# Designing a minibinder for the Giardia CCDC81 HU domain-containing protein

A phenylalanine on a β-strand marks this site on the CCDC81 HU domain-containing protein from Giardia. It sits in a hydrophobic patch that faces the helix of a 67-residue minibinder, while the binder's first strand pairs with another target strand nearby. All structures and binding effects here are computed predictions, not laboratory measurements.

Target sequence: MPFTTKSIVHETMMAPGVENRQHAFGVFMDTFNAMRNYFLEHYEKGIGMFIPSVGAFFFDNIHDARTDRPARIPRFVFLAHFLSRSGLQCPKDQNADTLDLNMGSLFETKGPMHRINWTTVAGKAGLTPADCKEAWDLLLKTLQSNILSGVDGSVDFGIGTFTVNNFRGGMKLKKWVQADLCNNGTLGVVKTNQAMTTLGTFRVTEQCPRGTTIIRK

Starting design: GRIIEITFDIPDLDKKEAQEYAELLLFFGKHYGKSKFKNYAGATSEVIQDPDDPNSYTIKIRIEEAD

Computed backbone of the complex, before any changes:
Amino acid sequence: MPFTTKSIVHETMMAPGVENRQHAFGVFMDTFNAMRNYFLEHYEKGIGMFIPSVGAFFFDNIHDARTDRPARIPRFVFLAHFLSRSGLQCPKDQNADTLDLNMGSLFETKGPMHRINWTTVAGKAGLTPADCKEAWDLLLKTLQSNILSGVDGSVDFGIGTFTVNNFRGGMKLKKWVQADLCNNGTLGVVKTNQAMTTLGTFRVTEQCPRGTTIIRK
Amino acid sequence: GRIIEITFDIPDLDKKEAQEYAELLLFFGKHYGKSKFKNYAGATSEVIQDPDDPNSYTIKIRIEEAD
Repeated sequence: MPFTTKSIVHETMMAPGVENRQHAFGVFMDTFNAMRNYFLEHYEKGIGMFIPSVGAFFFDNIHDARTDRPARIPRFVFLAHFLSRSGLQCPKDQNADTLDLNMGSLFETKGPMHRINWTTVAGKAGLTPADCKEAWDLLLKTLQSNILSGVDGSVDFGIGTFTVNNFRGGMKLKKWVQADLCNNGTLGVVKTNQAMTTLGTFRVTEQCPRGTTIIRK
Repeated sequence: GRIIEITFDIPDLDKKEAQEYAELLLFFGKHYGKSKFKNYAGATSEVIQDPDDPNSYTIKIRIEEAD
């Protein structure tokens, strides 16, 4: 029987250590929906995000030879331990060890990536941040267990559909159209200058054999 | 060879989140190093819990250039 979002939620609420909670189907379903919508909101804005327990989506800056202009292509990569725990055989372009990117200075100016704001997501779900985190962790354990057991299925992450068939699968990202369709003269450009700023503070230090040069961002 | 170290000081994390972020930041650090160094030799990550704040972590990505 193929797994779905609903089946993952049902299995999670019935798991050992969970079955006696006042947590109804709604707690896990509301958590999943809040997370899905939160990821979709960022994806639509062209802002990358770390998805806890799963991986990350981001927007790769490339040079489009047809238009001779920069373009942004959505990408997804799985966490290595998600792959190891689930046994998922993902496409080469979604495995961090095999993905070949023509990425420039992602940490400098390439594009924004956000960390999840648990307070915001929990507010959407009607839960505390701690309960939301726990619910998400339990949901992803159930998902990983289904994949490891050879169960086929699909789950909507908002940014795309995660699909597994015979241990093989990945994230089929939704089509994303850069808002600067103003190349045809009809739409304004949506631009973000937030590069990695929501992860916290960061600094870059370059050290040479003769000395250390500190490069600040 | 040269060394680039990228240091992230990230508040409000638990250990699991810090390890996951380090894994993903290492991925991005490897690609940054390949774009920066012709003789890229590799990258590693380190996760350091702040001894004064157990929910704050320093993640260091060390990127090396061969001689």

That phenylalanine is the target's Phe58. Throughout, target residues take three-letter names and binder residues are spelled out. Each step mutates the baseline, meaning the best design so far.

## Step 1

Isoleucine 3 to lysine on the strand joins glutamate 17 to aspartate, phenylalanine 27 to arginine and tyrosine 32 to tryptophan on the helix. The variant is expected to be a much weaker binder, and its placement is uncertain. Phenylalanine 27 normally lies against the target's Phe58, Val77 and Leu99, where a charge probably fits poorly, though the other mutations may contribute. The baseline stays.

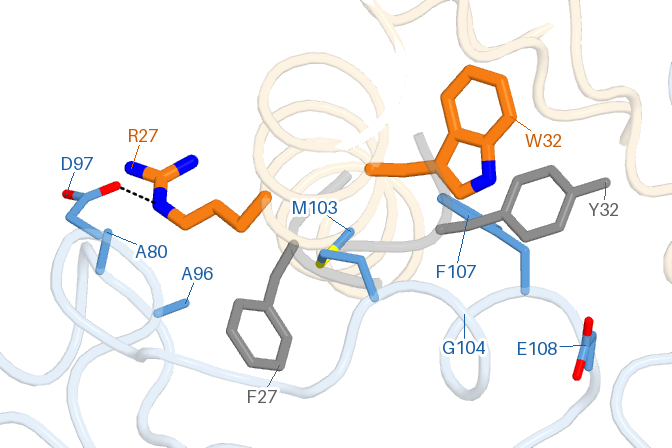
Phenylalanine 27 to arginine and tyrosine 32 to tryptophan near Ala96, Met103 and Phe107, with old side chains gray, new ones orange and target residues blue. Here and below, any dashes link polar atoms that lie close in one sampled model; a bond that most other predictions lack is treated as absent in the text.

## Step 2

Two helix mutations, glutamate 23 to lysine and phenylalanine 27 to leucine, give what is expected to be a much weaker binder. No reliable pose emerges, so both are dropped. Lysine cannot accept hydrogen bonds as glutamate might from the target's Ala80 and His81, and leucine offers less surface than the ring.

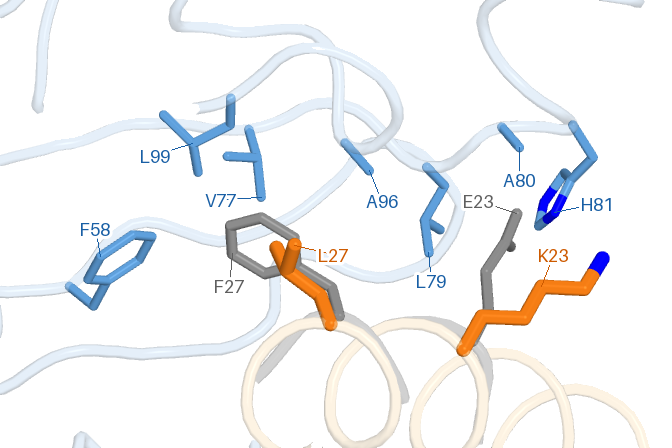
Phenylalanine 27 to leucine and glutamate 23 to lysine near Phe58, Val77, Ala80 and His81.

## Step 3

With isoleucine 4 to serine and glutamate 23 to leucine, the design is expected to be a weaker binder and is set aside. Serine gives up the strand's packing on Glu206. Leucine rests on His81 but loses the hydrogen bonds, and phenylalanine 27 slips off Phe58.

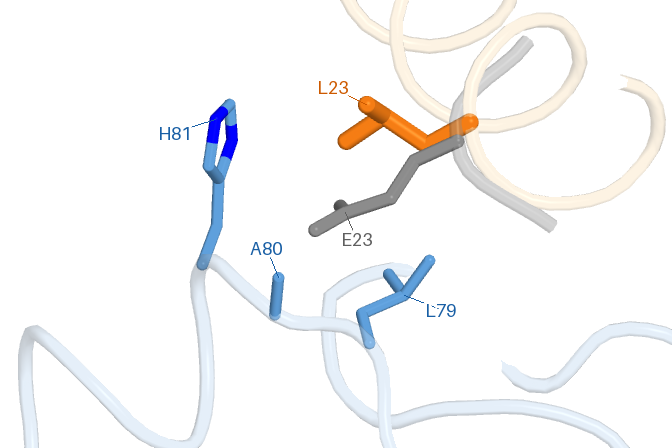
Glutamate 23 to leucine beside Leu79, Ala80 and His81.

## Step 4

Proline 11 to aspartate, on the strand, comes with phenylalanine 28 to histidine, on the helix. A weaker binder is expected, so neither is kept. Position 11 retains its backbone hydrogen bond to Arg115. Histidine still touches Phe58 but loses Met103 and Met113, and its polar ring probably suits this greasy patch less well.

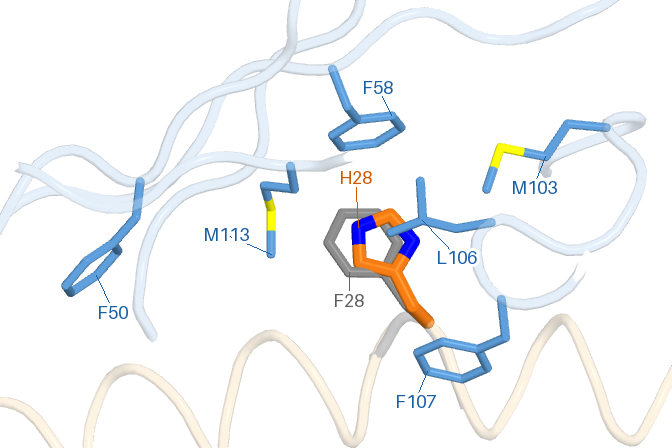
Phenylalanine 28 to histidine among Phe58, Met103, Leu106, Phe107 and Met113.

## Step 5

Changing aspartate 12 to serine in a loop and glutamate 23 to valine is expected to make a weaker binder. The loop's backbone still bonds to Arg115, whereas valine keeps only the packing on Leu79. The lost hydrogen bonds at position 23 are the likelier cost, and the baseline stands.

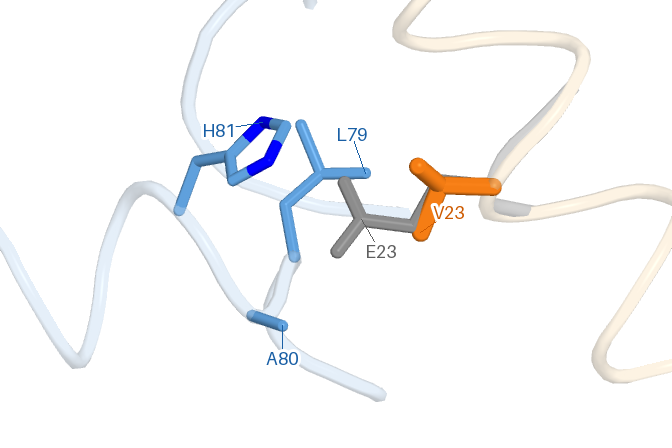
Glutamate 23 to valine next to Leu79, Ala80 and His81.

## Step 6

This step combines arginine 2 to serine, glutamate 23 to aspartate, phenylalanine 27 to glutamine and serine 35 to tyrosine. The result is expected to be a weaker binder and is discarded. The N-terminal salt bridge to Glu206 disappears, and the shorter aspartate only grazes His81. Glutamine leaves Phe58 and Val77, touching just Ala80 and Ala96, while the tyrosine settles on Gly104.

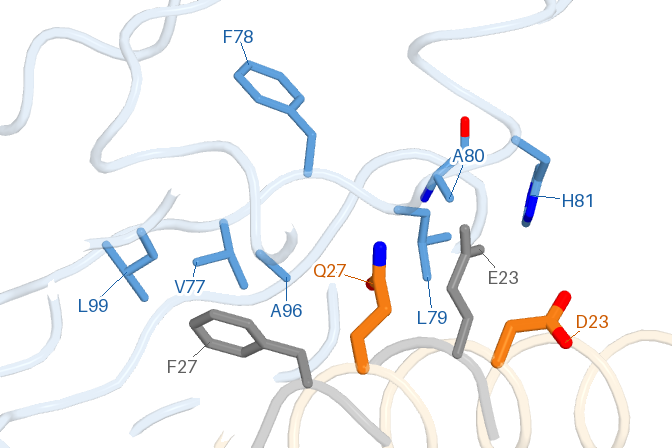
Phenylalanine 27 to glutamine and glutamate 23 to aspartate near Val77, Ala80, His81 and Ala96.

## Step 7

Phenylalanine 8 to tyrosine on the strand and tyrosine 21 to leucine on the helix yield what is expected to be a stronger binder, which becomes the baseline. Tyrosine 8 stays on Phe202 but leaves Phe107 and Leu199, and leucine 21 keeps Phe50 but leaves Arg115. Glutamate 20 gains Phe50 and phenylalanine 27 gains Gln94, while other contacts lapse. These shifts do not clearly explain the gain.

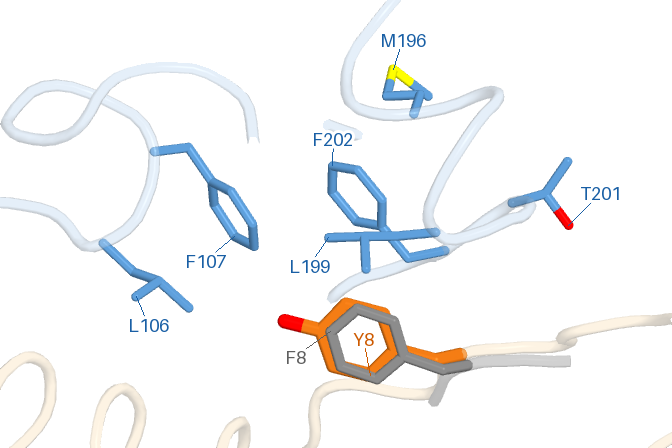
Phenylalanine 8 to tyrosine near Phe107, Leu199 and Phe202.

## Step 8

Glutamate 5 to glutamine, tyrosine 8 to aspartate and isoleucine 10 to valine alter the strand, and leucine 21 to phenylalanine alters the helix. This design is expected to be a weaker binder and is not kept. Position 8 lets go of Phe202, valine lets go of Leu199, and the backbone bonds to Thr205 and Thr201 vanish. The strand pairing seems to loosen, even as the new ring reaches Met113.

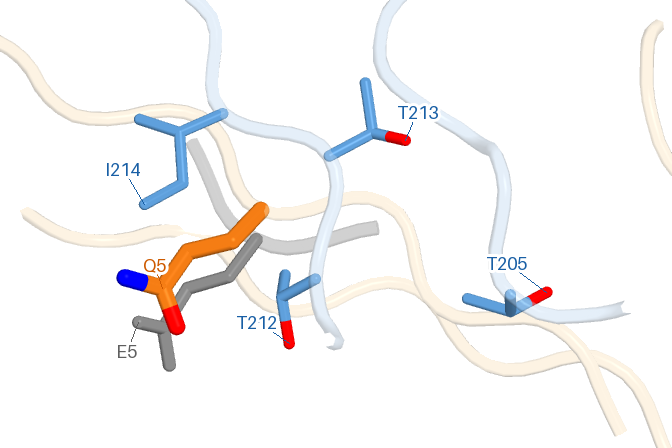
Glutamate 5 to glutamine near Thr205 and Thr212.

## Step 9

After glutamate 5 to methionine, isoleucine 6 to serine, glutamate 17 to glutamine and glutamate 23 to tyrosine, a much weaker binder is expected. With no trustworthy pose, only the old contacts offer clues: isoleucine 6 packs on Val204, glutamate 17 pairs with Lys133, and glutamate 23 bonds to Ala80 and His81. The baseline stays.

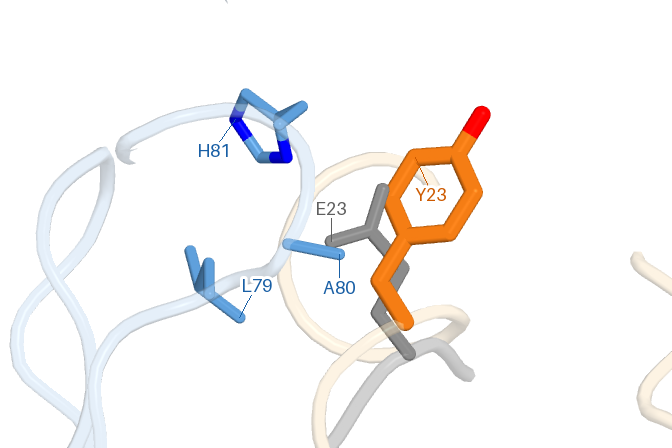
Glutamate 23 to tyrosine near Leu79, Ala80 and His81, with the variant overlaid on the earlier pose.

## Step 10

The mutations are isoleucine 3 to arginine, phenylalanine 27 to leucine, phenylalanine 28 to alanine and arginine 62 to lysine. Together they are expected to make a much weaker binder, and all are dropped. Position 3 keeps its backbone bond to Gln207, and position 62 lies off the interface. Leucine 27 holds Val77, but alanine 28 touches only Phe107, abandoning Phe58, Leu106 and Met113. Shrinking both rings probably leaves the patch underfilled.

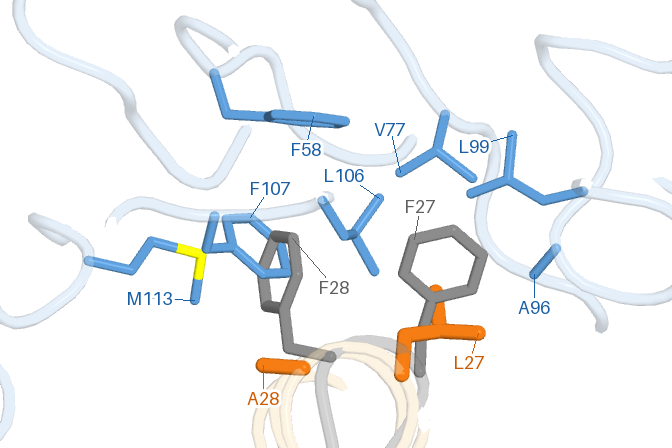
Phenylalanine 28 to alanine and phenylalanine 27 to leucine near Phe58, Val77, Leu106 and Met113.

## Step 11

Glycine 1 to asparagine, tyrosine 8 to proline, leucine 24 to lysine and lysine 34 to methionine produce what is expected to be a much weaker binder. Its position is unresolved, and it is set aside. Proline could disturb the strand, lysine 24 would bring charge against Ala56 and Met113, and methionine cannot keep the salt bridge to Asp97.

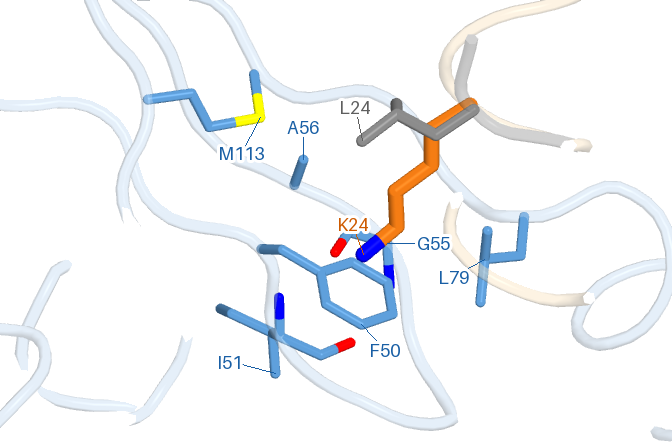
Leucine 24 to lysine near Phe50, Ala56 and Met113, with the variant overlaid on the earlier pose.

## Step 12

On the helix, leucine 24 to isoleucine accompanies histidine 31 to arginine. The design is expected to be a stronger binder and becomes the baseline. Isoleucine adds Phe50, Gly55 and Leu79 to the existing contacts with Ala56 and Met113. Arginine trades packing on Ala96, Leu99 and Met103 for a salt bridge to Asp60, and phenylalanine 27 regains Phe58. Either fuller packing or the charge pair could account for the gain.

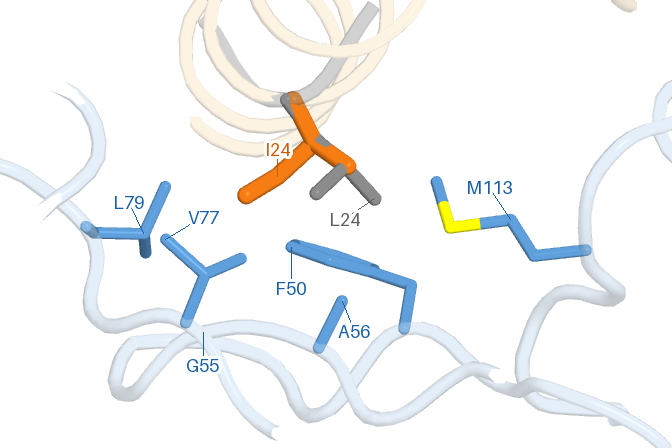
Leucine 24 to isoleucine among Phe50, Gly55, Ala56, Leu79 and Met113.

## Step 13

With arginine 2 to lysine, isoleucine 3 to proline, glutamate 5 to aspartate and lysine 34 to tyrosine, expect a much weaker binder. The pose shifts, losing the salt bridge to Glu206 and the backbone bonds to Gln207, Thr205 and Arg203, although tyrosine finds Leu101. Proline has no backbone NH to donate and plausibly unzips the strand pairing. Nothing is carried forward.

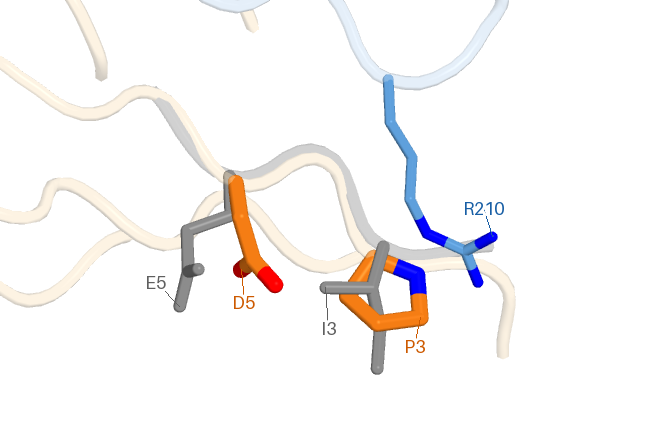
Glutamate 5 to aspartate and isoleucine 3 to proline near Arg210, with the old binder overlaid on the new pose.

## Step 14

Glutamate 5 to aspartate, threonine 7 to valine, aspartate 12 to asparagine and phenylalanine 28 to leucine are expected to give a stronger binder, and all enter the baseline. The first three preserve their backbone bonds to Thr205, Arg203 and Arg115, so aspartate 5 alone is unlikely to explain step 13. Leucine 28 keeps Phe58 and Pro112, exchanging Phe107 and Met113 for Leu106, while isoleucine 24 reaches Val77. Repacking may help, although lysine 16 loses its salt bridge to Asp137 and approaches the like-charged Arg85.

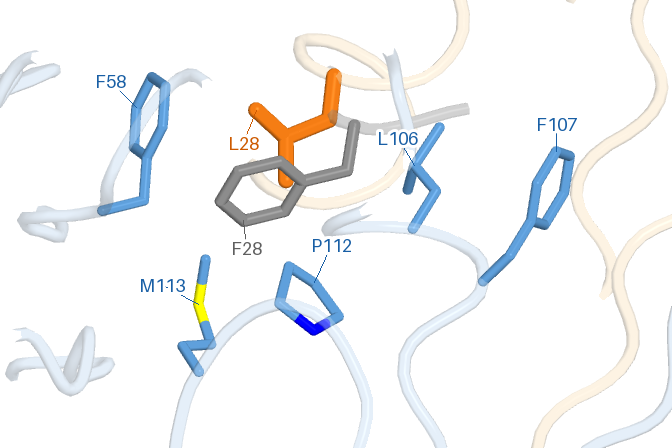
Phenylalanine 28 to leucine near Phe58, Leu106, Pro112 and Met113.

## Step 15

Arginine 2 to tyrosine with isoleucine 3 to lysine is expected to leave an equally strong binder, or nearly so, and the baseline stays. Tyrosine replaces the salt bridge to Glu206 with a hydrogen bond and packs on Gln207 and Cys208. Lysine 3 keeps the bond to Gln207, which needs only the backbone.

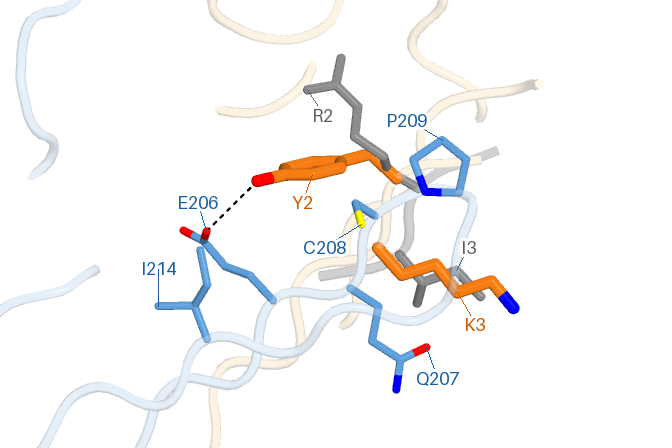
Arginine 2 to tyrosine and isoleucine 3 to lysine beside Glu206, Gln207 and Cys208.

## Step 16

Valine 7 to threonine and asparagine 55 to serine are expected to give a comparable binder, so neither is adopted. Both β-branched side chains at position 7 pack on Arg203 with the backbone bond intact, and loop position 55 makes no lasting contact. Valine 7 therefore probably contributes little to the gain in step 14.

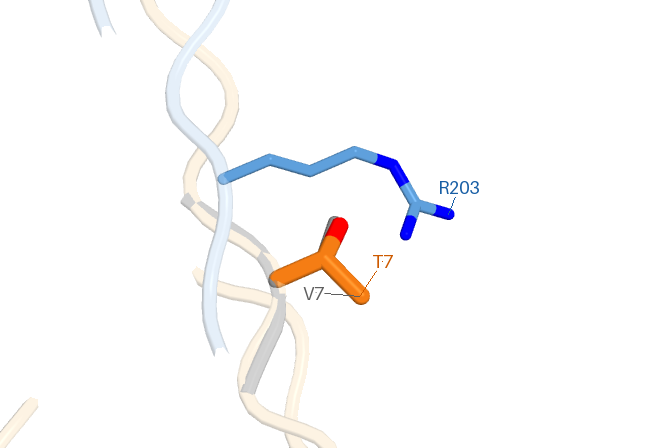
Valine 7 to threonine against Arg203.

## Step 17

Aspartate 5 to glutamate is paired with leucine 28 to alanine. The variant is expected to be a much weaker binder and is dropped. Position 5 keeps its bond to Thr205, but alanine loses Phe58, Leu106 and Pro112, and isoleucine 24 leaves Val77. As in step 10, an underfilled patch is the likely cause.

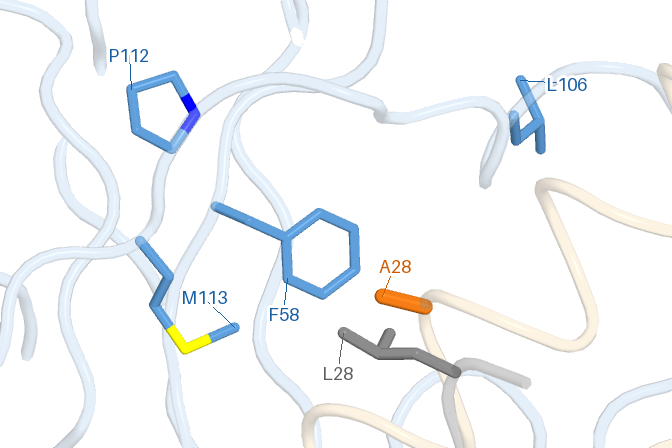
Leucine 28 to alanine near Phe58, Leu106, Pro112 and Met113.

## What the target wants

The best design comes from step 14 and includes the mutations of steps 7 and 12. It is expected to be a much stronger binder than the start, and its interface is confidently predicted.

Final design: GRIIDIVYDIPNLDKKEAQELAEILLFLGKRYGKSKFKNYAGATSEVIQDPDDPNSYTIKIRIEEAD

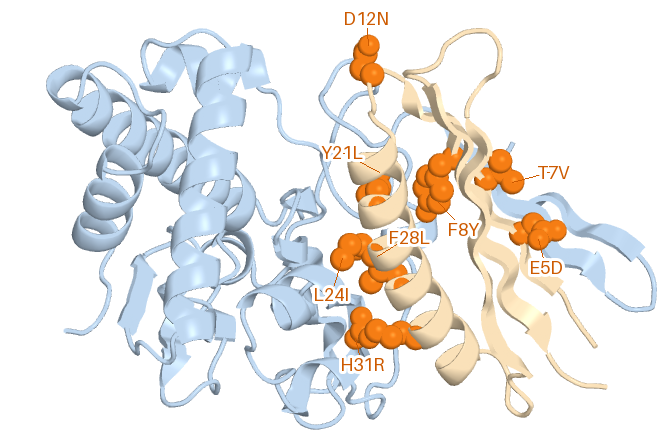
The final complex, with the target pale blue, the binder pale orange and side chains that differ from the start as orange spheres.

The predictions favor a binder strand whose backbone at positions 3, 5, 7 and 9 pairs with the target's Gln207, Thr205, Arg203 and Thr201. Side chains at 3, 5 and 7 have some freedom, while the best designs keep isoleucine 6 on Val204 and an aromatic ring at 8 on Phe202.

On the helix, they favor hydrophobic side chains across the patch from Phe50 to Phe58: leucine at 21, isoleucine at 24, phenylalanine at 27 and leucine at 28. Around it, glutamate 17 pairs with Lys133, glutamate 23 bonds to Ala80 and arginine 31 pairs with Asp60.

Because mutations come in groups, individual blame remains an inference. Still, the predictions argue against proline at 3 or 8, polar or charged residues at 24, 27 or 28, alanine at 28, and replacing glutamate 23.